# Mutations in a minibinder directed at nucleoside 2-deoxyribosyltransferase

Target, nucleoside 2-deoxyribosyltransferase from an Actinomycetes bacterium (possibly one domain of the protein): MAERDEVARARALFHSSYCRRMSRVYLAGPPYAEEYRRRADALVRELGWEPVDPMRRDFRAQTEGHEAEIVDGDLAEIDSCDAVLAAFASPDEGTAMEAWYAHSLGKRVVAYTGGTPPHPWTVYVSDAVHADLERAVRALARR

Starting binder, 63 residues: QEFELFLQTMRLLAEAKKDGMSPQSRKILEEAAKNSAGDPRAMRRLIRFLRRRIARLRRRRRQ

Backbone model:
Amino acid sequence: MAERDEVARARALFHSSYCRRMSRVYLAGPPYAEEYRRRADALVRELGWEPVDPMRRDFRAQTEGHEAEIVDGDLAEIDSCDAVLAAFASPDEGTAMEAWYAHSLGKRVVAYTGGTPPHPWTVYVSDAVHADLERAVRALARR
Amino acid sequence: QEFELFLQTMRLLAEAKKDGMSPQSRKILEEAAKNSAGDPRAMRRLIRFLRRRIARLRRRRRQ
Repeated sequence: MAERDEVARARALFHSSYCRRMSRVYLAGPPYAEEYRRRADALVRELGWEPVDPMRRDFRAQTEGHEAEIVDGDLAEIDSCDAVLAAFASPDEGTAMEAWYAHSLGKRVVAYTGGTPPHPWTVYVSDAVHADLERAVRALARR
Repeated sequence: QEFELFLQTMRLLAEAKKDGMSPQSRKILEEAAKNSAGDPRAMRRLIRFLRRRIARLRRRRRQ
């Protein structure tokens, strides 16, 4: 009885999720780069894509002692996206690791530099590198 | 095959709940599963993440 209900619920959810397919981009960047995240969110929506911002989550939980949980969640979100937009205007280890993860999976990575000369790793992992955010966002849709 | 991987993921999420995975983590992973429903490779990676996390949760409880 419970197993049949479980399967039925999962099938309904699978069907609704499978039929809804909008392009999604993970917004990688320093955690508190609020202007970047706000601008990127707006531009991505104008492109017709869904922005996935890991910083939109409730952060009442402490990071200490929960590092693996946080990282696994972020990686799973990247896995669920079609592309990563990575802000490299200032150094951030997490951003670099997330860009590499997406690159290693063959996902599209677009780097936004804000005019900062890109590190060789930034160039290596990115399919496109742009100083201008609007140009970086438009590059998400390019092959 | 795609539904079978999705069902397996949902079952692992239910198991993770019993093993003490936080509601926030379960919500994130559930959304990832929904958004990966048509991608068997992404679903298999998510299954690996979940299995590792459950094993980690169980090891902490034995200590």

The site spans two mainly helical stretches of the target. On the first, target V7, A10, L13 and F14 form a nonpolar patch covered by F3, F6 and L7 of binder helix 1, while binder R11 forms salt bridges with target E3 and E6. On the second, the acidic target residues E69, D72, E77 and D79 surround the small G73 and A76 and face binder helices 2 and 3. The loop joining those helices lies beside target F14.

All structures and binding effects described here come from computation, and none has been observed experimentally. Each variant is compared with its parent, the best design up to that point, and mutations always refer to the binder.

## F3W and A42V

Following F3W and A42V, the target is predicted to be bound less well than by the parent. Binder F3, in helix 1, rests against target V7, A10, R11 and F14, whereas binder A42, in helix 3, only grazes target D79. The variant cannot be placed reliably on the target, so its contacts are unknown. An indole may be too large for the space the phenyl ring occupies, but the effects of the two mutations cannot be separated. Neither is kept.

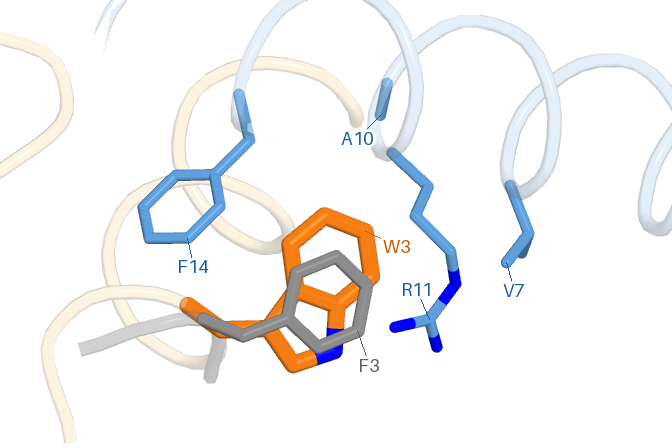
F3W with target V7, A10, R11 and F14, showing the old side chain in gray, the new one in orange and target residues in blue. Only one of the repeated predictions is pictured each time, with dashes for its possible hydrogen bonds; the text follows the consensus of the predictions, so the two can differ.

## I28L

Predicted binding with I28L holds at about the parent's level. In binder helix 2, isoleucine lies against target R57, G73 and E77, and leucine retains G73 and E77. Elsewhere, binder K34 reaches target S17 and binder N35 gains a hydrogen bond to target R20. The two isomers appear to cover this shallow surface about equally well, and the parent stays unchanged.

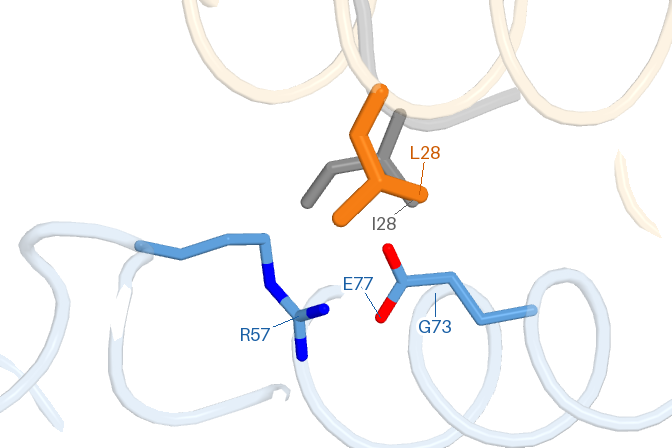
I28L beside target R57, G73 and E77.

## S25T

The S25T variant is expected to keep roughly the affinity of the parent. Serine and threonine at this helix 2 position both touch target E69 and hydrogen-bond to it, as their shared hydroxyl allows. An added contact between binder L29 and target A76 brings no evident benefit, and the mutation is not carried forward.

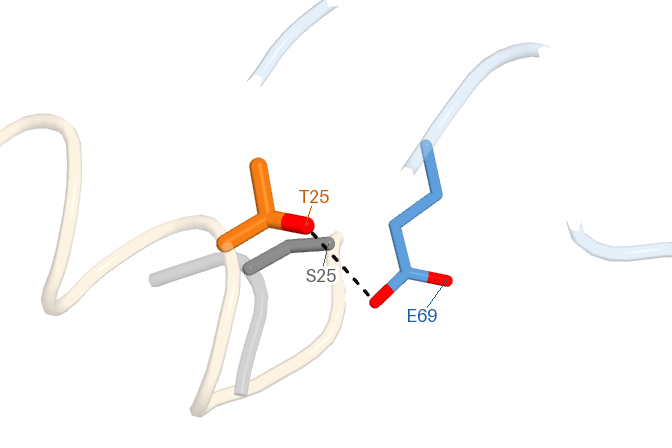
S25T beside target E69.

## A37F and L46A

Were the binder to take on A37F and L46A, the predicted result would be a loss of binding. Binder A37, in the loop after helix 2, sits against target F14, and binder L46, in helix 3, makes only marginal contact with target A76. No dependable arrangement of the complex emerges for the variant. Phenylalanine might crowd the loop, or shortening the leucine might loosen the binder's own core. Both mutations are discarded.

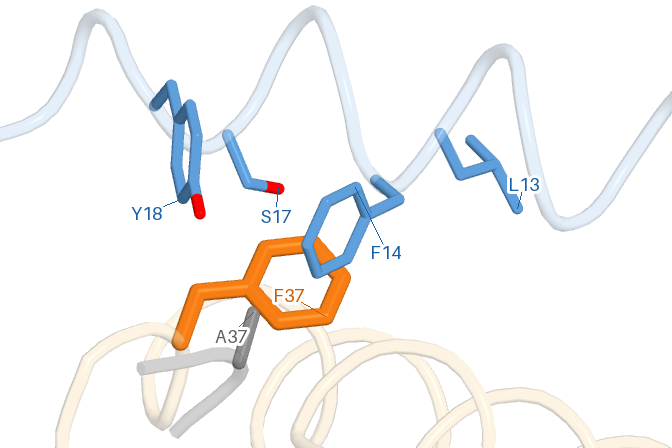
A37F with target L13, F14, S17 and Y18.

## R56K

Given R56K, binding is expected to be essentially unaltered. Arginine and lysine at this helix 3 position both just brush target A68. Exchanging one long cation for another at the rim of the interface plausibly matters little, and the parent is retained.

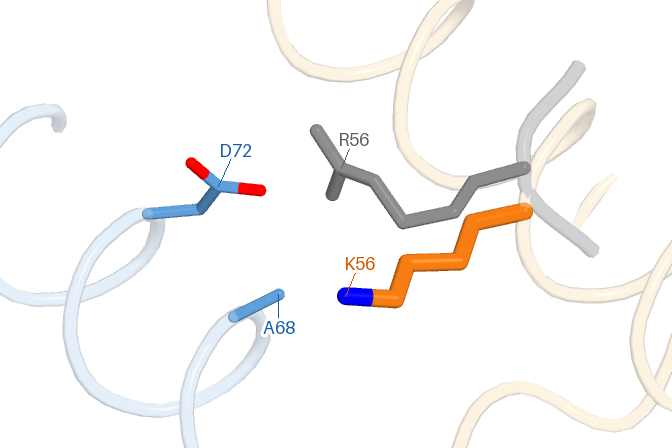
R56K with target A68 and D72.

## N35W and A42R

Following N35W and A42R, the target is predicted to be bound about as well as by the parent. Binder N35, in helix 2, hydrogen-bonds to target R24. Tryptophan gives up that bond and lies across target R20, M22 and R24. Binder R42 reaches much farther than alanine, forming a hydrogen bond to the backbone of target C81 and a salt bridge with D82, although it also approaches the positive target K107.

Gains and costs may cancel, or each mutation may be nearly neutral. The pair is not adopted.

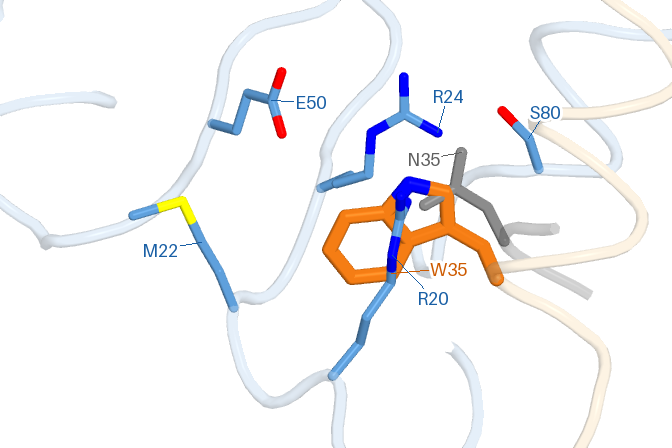
N35W with target R20, M22, R24, E50 and S80.

## S22N and G38H

Computed binding with S22N and G38H improves. In the loop before helix 2, binder S22 hydrogen-bonds to target E69. Asparagine makes a backbone hydrogen bond with that residue and also touches target H66, while the bond from binder S25 to target E69 disappears. In the loop after helix 2, binder G38 scarcely reaches target Y18 and R21. Histidine settles against target F14 and S17, hydrogen-bonding to the F14 backbone and to S17.

A ring that offers both surface and polar atoms may fill space that glycine leaves empty, though its share of the gain is not isolated. Both mutations enter the new parent.

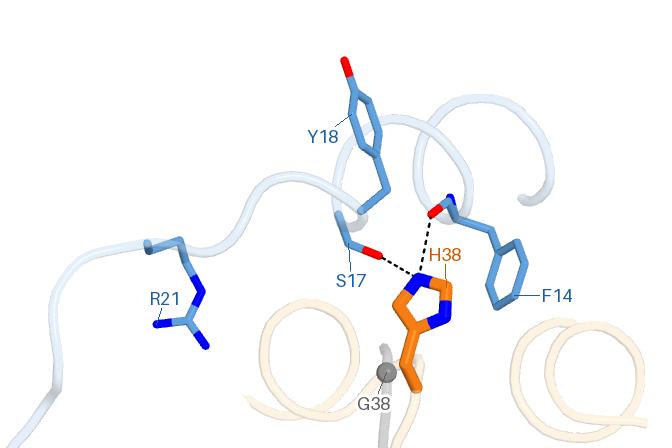
G38H with target F14, S17, Y18 and R21.

## F6Y, Q24K and A42V

The variant carrying F6Y, Q24K and A42V is predicted to lose affinity for the target. Binder F6 covers target A10, L13 and F14, whereas binder Q24, in helix 2, and A42 only skim target D58 and D79, respectively. The variant's position on the target is uncertain. Burying a tyrosine hydroxyl in a nonpolar patch could be costly, but A42V also accompanies the loss with F3W and may contribute to both. The parent stands.

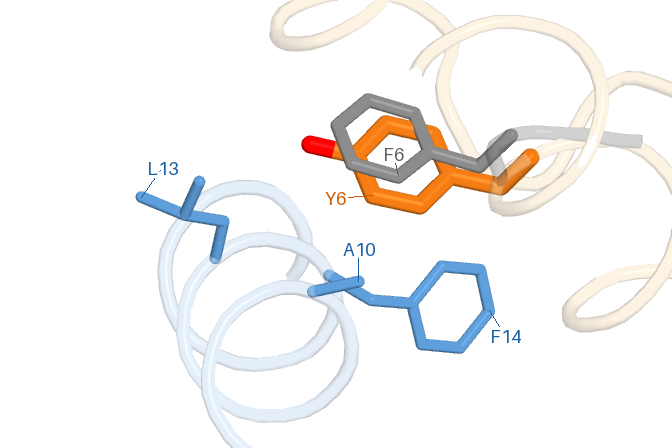
F6Y with target A10, L13 and F14.

## A37V

Were the binder to take on A37V, the result would be an improvement in modelled binding. Alanine touches only target F14, while valine extends to S17 and Y18. The surroundings adjust as well. Binder E2 now meets target Y18 and hydrogen-bonds to it, and binder H38 gains contact with target R21 while giving up its contact with F14 and its hydrogen bonds to F14 and S17.

This gain belongs to a single mutation. A compact, branched nonpolar group seems to fill the space better than a methyl, and the earlier loss with A37F, although confounded by L46A, suggests a size limit. A37V is carried forward.

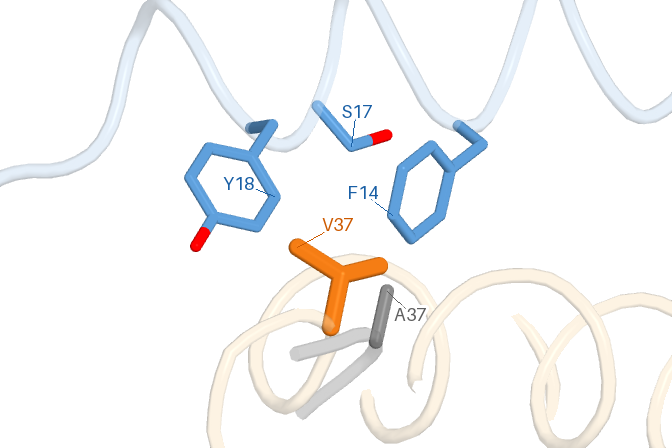
A37V with target F14, S17 and Y18.

## A32Q and R53N

Given A32Q and R53N, binding is expected to be greatly diminished. Binder A32, in helix 2, lies directly against target A76, and binder R53, in helix 3, touches target E69. The variant yields no trustworthy model of the complex. Two facing alanines imply closely spaced helices, which may leave no room for glutamine. Removing a positive charge near an acidic surface could also hurt. Neither mutation is retained.

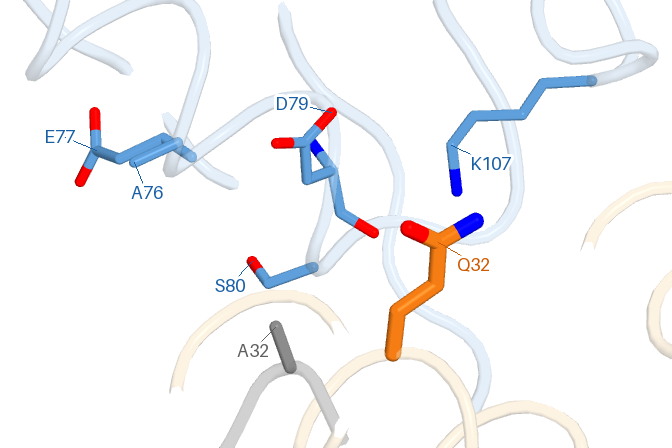
A32Q with target A76, E77, D79, S80 and K107.

## K34Q, A42R and F49Y

Following K34Q, A42R and F49Y, the target is predicted to be bound better than by the parent. In helix 2, binder Q34 preserves the lysine's contact with target L13 and adds a hydrogen bond to target R20, a more natural partner for a neutral amide than for a cation. In helix 3, binder A42 touches only target D79. Arginine runs along target D79 and S80, hydrogen-bonds to the backbone of D79, S80 and C81, and pairs with D82. Binder Y49 trades the phenylalanine's contact with target L75 for packing and a hydrogen bond at D72.

These polar matches apparently outweigh the proximity of binder R42 and R45 to the like-charged target K107. A42R gives no net gain alongside N35W, so its extensive contacts do not establish it as the cause. All three mutations pass into the new parent.

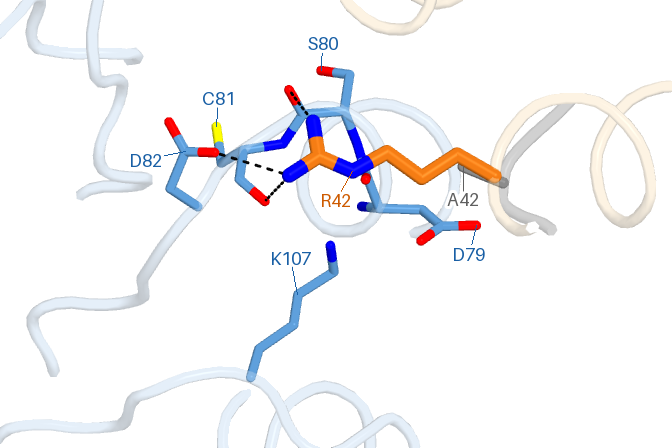
A42R with target D79, S80, C81, D82 and K107.

## I28L, A32S and L46I

Predicted binding with I28L, A32S and L46I worsens sharply. In the parent, binder I28 rests on target G73 and E77, binder A32 meets target A76, and binder L46 has no persistent partner on the target. The variant's contacts cannot be assigned with confidence. Because I28L alone is about neutral in the starting design, suspicion falls on the other two mutations: serine puts a hydroxyl into a tight nonpolar contact, and isoleucine may disturb helix 3. The parent is kept.

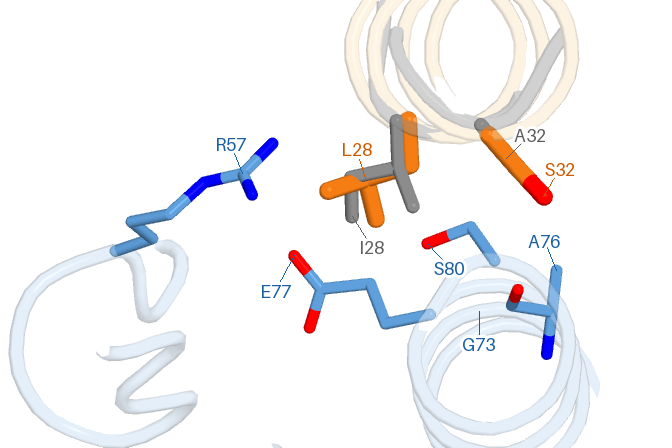
I28L and A32S, with the variant superimposed on the parent's pose, beside target R57, G73, A76, E77 and S80.

## Q24E, E31N and A32S

The variant with Q24E, E31N and A32S is expected to suffer a large loss of affinity. All three positions lie in binder helix 2, where Q24 touches target F59, E31 makes no lasting contact and A32 faces target A76. Again the complex is too uncertain to read. The recurrence of a larger residue at binder position 32 in severe losses suggests that the spot needs alanine, although an acid at position 24 could also be unfavorable. None of the mutations is kept.

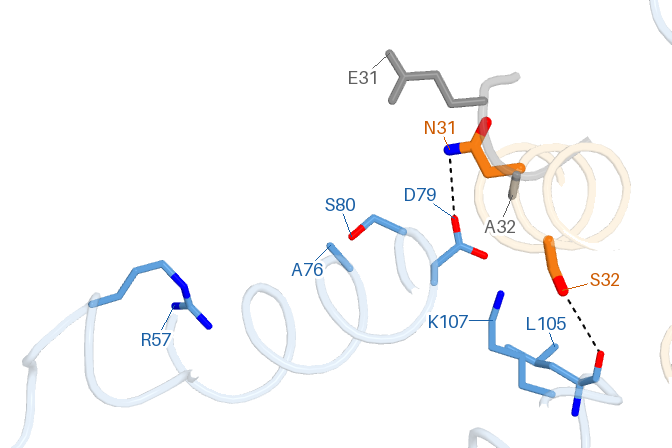
A32S and E31N with target R57, A76, D79, S80, L105 and K107.

## I28L and E31N

Were the binder to take on I28L and E31N, the computed result would be little change in binding. Binder L28 keeps the contact with target G73 and exchanges E77 for R57, while binder N31 comes just within reach of target R24. The parent remains in place. Tolerance of this pair strengthens the case against A32S in the two preceding variants, without excluding their other mutations.

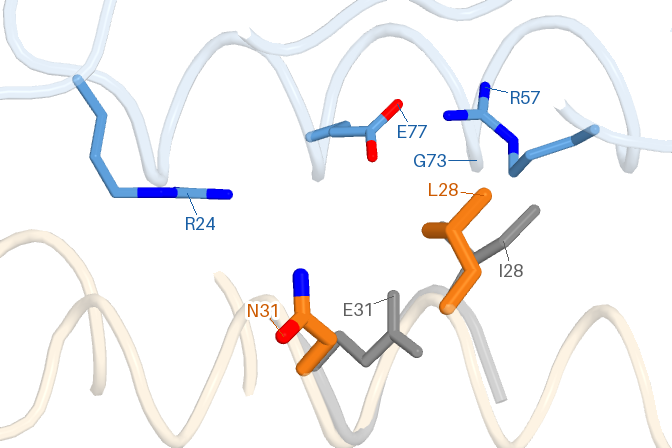
I28L and E31N with target R24, R57, G73 and E77.

## R11Q and H38Q

Given R11Q and H38Q, binding is expected to be much weaker. Binder R11 forms salt bridges with target E3 and E6, whereas the shorter, neutral glutamine hardly reaches E6. In the loop, binder Q38 stays against target Y18 and gains a hydrogen bond to its backbone, but lacks the histidine's contact with target R21. Binder R56 also settles against target A68.

Loss of the charge pairing on helix 1 is a plausible cause, though removal of the histidine ring may contribute. Both mutations are rejected.

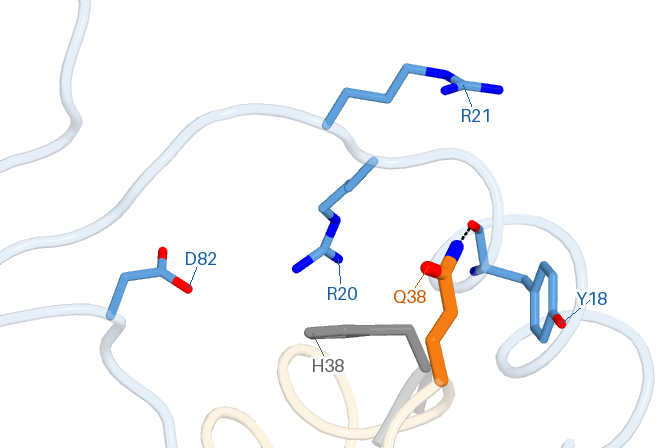
H38Q with target Y18, R20, R21 and D82.

## Q34Y and R45N

Following Q34Y and R45N, the target is predicted to be bound more weakly than by the parent. Binder Y34 still touches target L13 but lacks the glutamine's hydrogen bond to target R20. In helix 3, binder N45 replaces a salt bridge to target D79 with a hydrogen bond and no longer reaches target L105. Elsewhere, binder S25 regains its bond to target E69, and binder I28 loses contact with target G73. Each mutation removes or weakens a polar interaction, so either could account for the decline. The parent is unchanged.

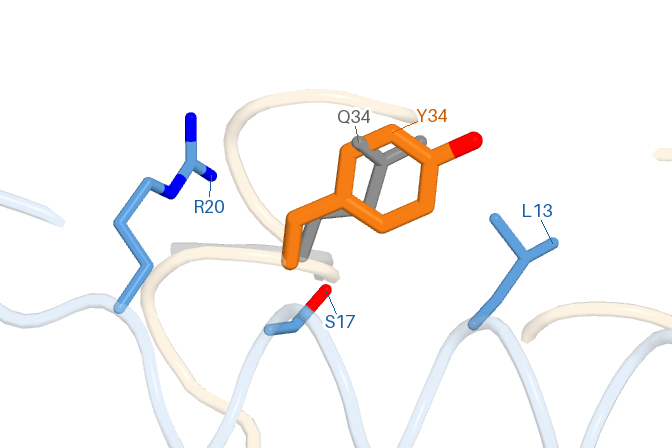
Q34Y with target L13, S17 and R20.

## E31Q, R42L and R53I

Modelled binding with E31Q, R42L and R53I worsens greatly. Binder position 31 has no stable target contact with either side chain, and position 53 remains marginal, with isoleucine grazing target E69 and D72. The main visible change is at binder position 42. Leucine touches target D79 but cannot make the arginine's backbone hydrogen bonds or its salt bridge with target D82.

Loss of that network is the likeliest explanation, although R53I also removes positive charge near the acidic helix. The variant is set aside.

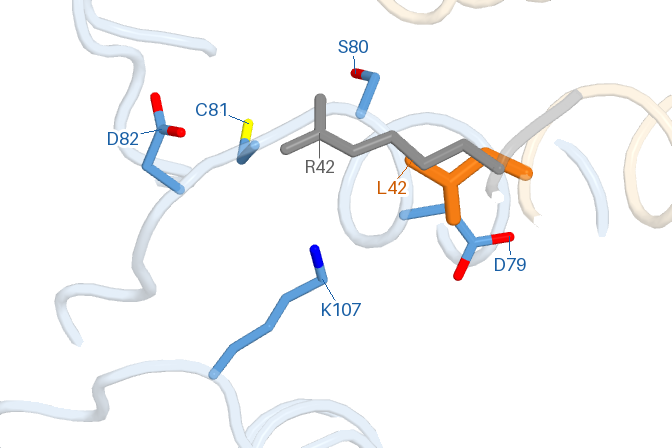
R42L with target D79, S80, C81, D82 and K107.

## L46I

The L46I variant is predicted to lose affinity for the target. Neither side chain at this helix 3 position touches the target consistently, so the contacts do not explain the result. Leucine may support the packing of the binder's own helices in a way that other shapes do not, which would also fit the losses in the earlier variants containing L46A or L46I. Leucine is retained.

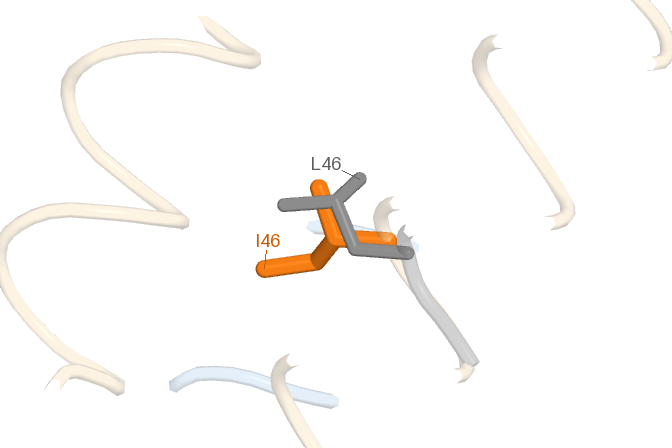
L46I, with no target residue near enough to be drawn.

## The resulting design and what the target favors

The best design combines S22N, K34Q, A37V, G38H, A42R and F49Y. It is predicted to bind far better than the starting binder, and its interface is modelled with confidence.

Final binder: QEFELFLQTMRLLAEAKKDGMNPQSRKILEEAAQNSVHDPRRMRRLIRYLRRRIARLRRRRRQ

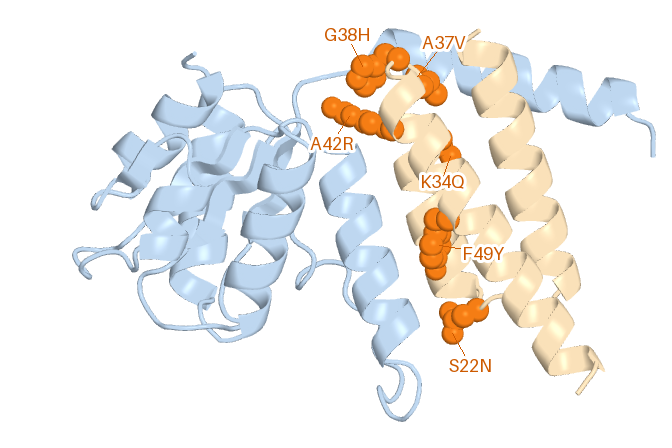
The whole final complex, with the target in pale blue, the binder in pale orange and side chains that differ from the start as orange spheres.

On the target's nonpolar patch, the predictions favor keeping binder F3, F6 and L7, flanked by binder R11 against target E3 and E6 and by binder E2 against target Y18. In the adjoining loop, they favor a compact hydrophobic residue at binder position 37, where valine provides the only gain traced to one mutation. Binder H38 lies next to it on target Y18 and R21. Its companion substitution, S22N, leaves no steady contact in the final interface.

Along the acidic stretch, the predictions favor a close nonpolar center with polar partners around it. The center is binder A32 against target A76, with isoleucine or leucine at binder position 28. Around it, binder R42 engages target D82 and the nearby backbone, binder R45 pairs with target D79, and binder Y49 hydrogen-bonds to target D72. Between the two regions, binder Q34 offers a neutral amide to target R20.

Conservative changes at binder positions 25 and 56 make little predicted difference, whereas L46 is best preserved even though it has no steady target contact. The largest predicted losses accompany enlarging binder A32 or removing binder R11 or R42. Losses also accompany tryptophan at binder position 3, tyrosine at 6 or 34, phenylalanine at 37, valine at 42 and asparagine at 45. Each of these comes from a variant with several mutations, so they are changes to avoid provisionally.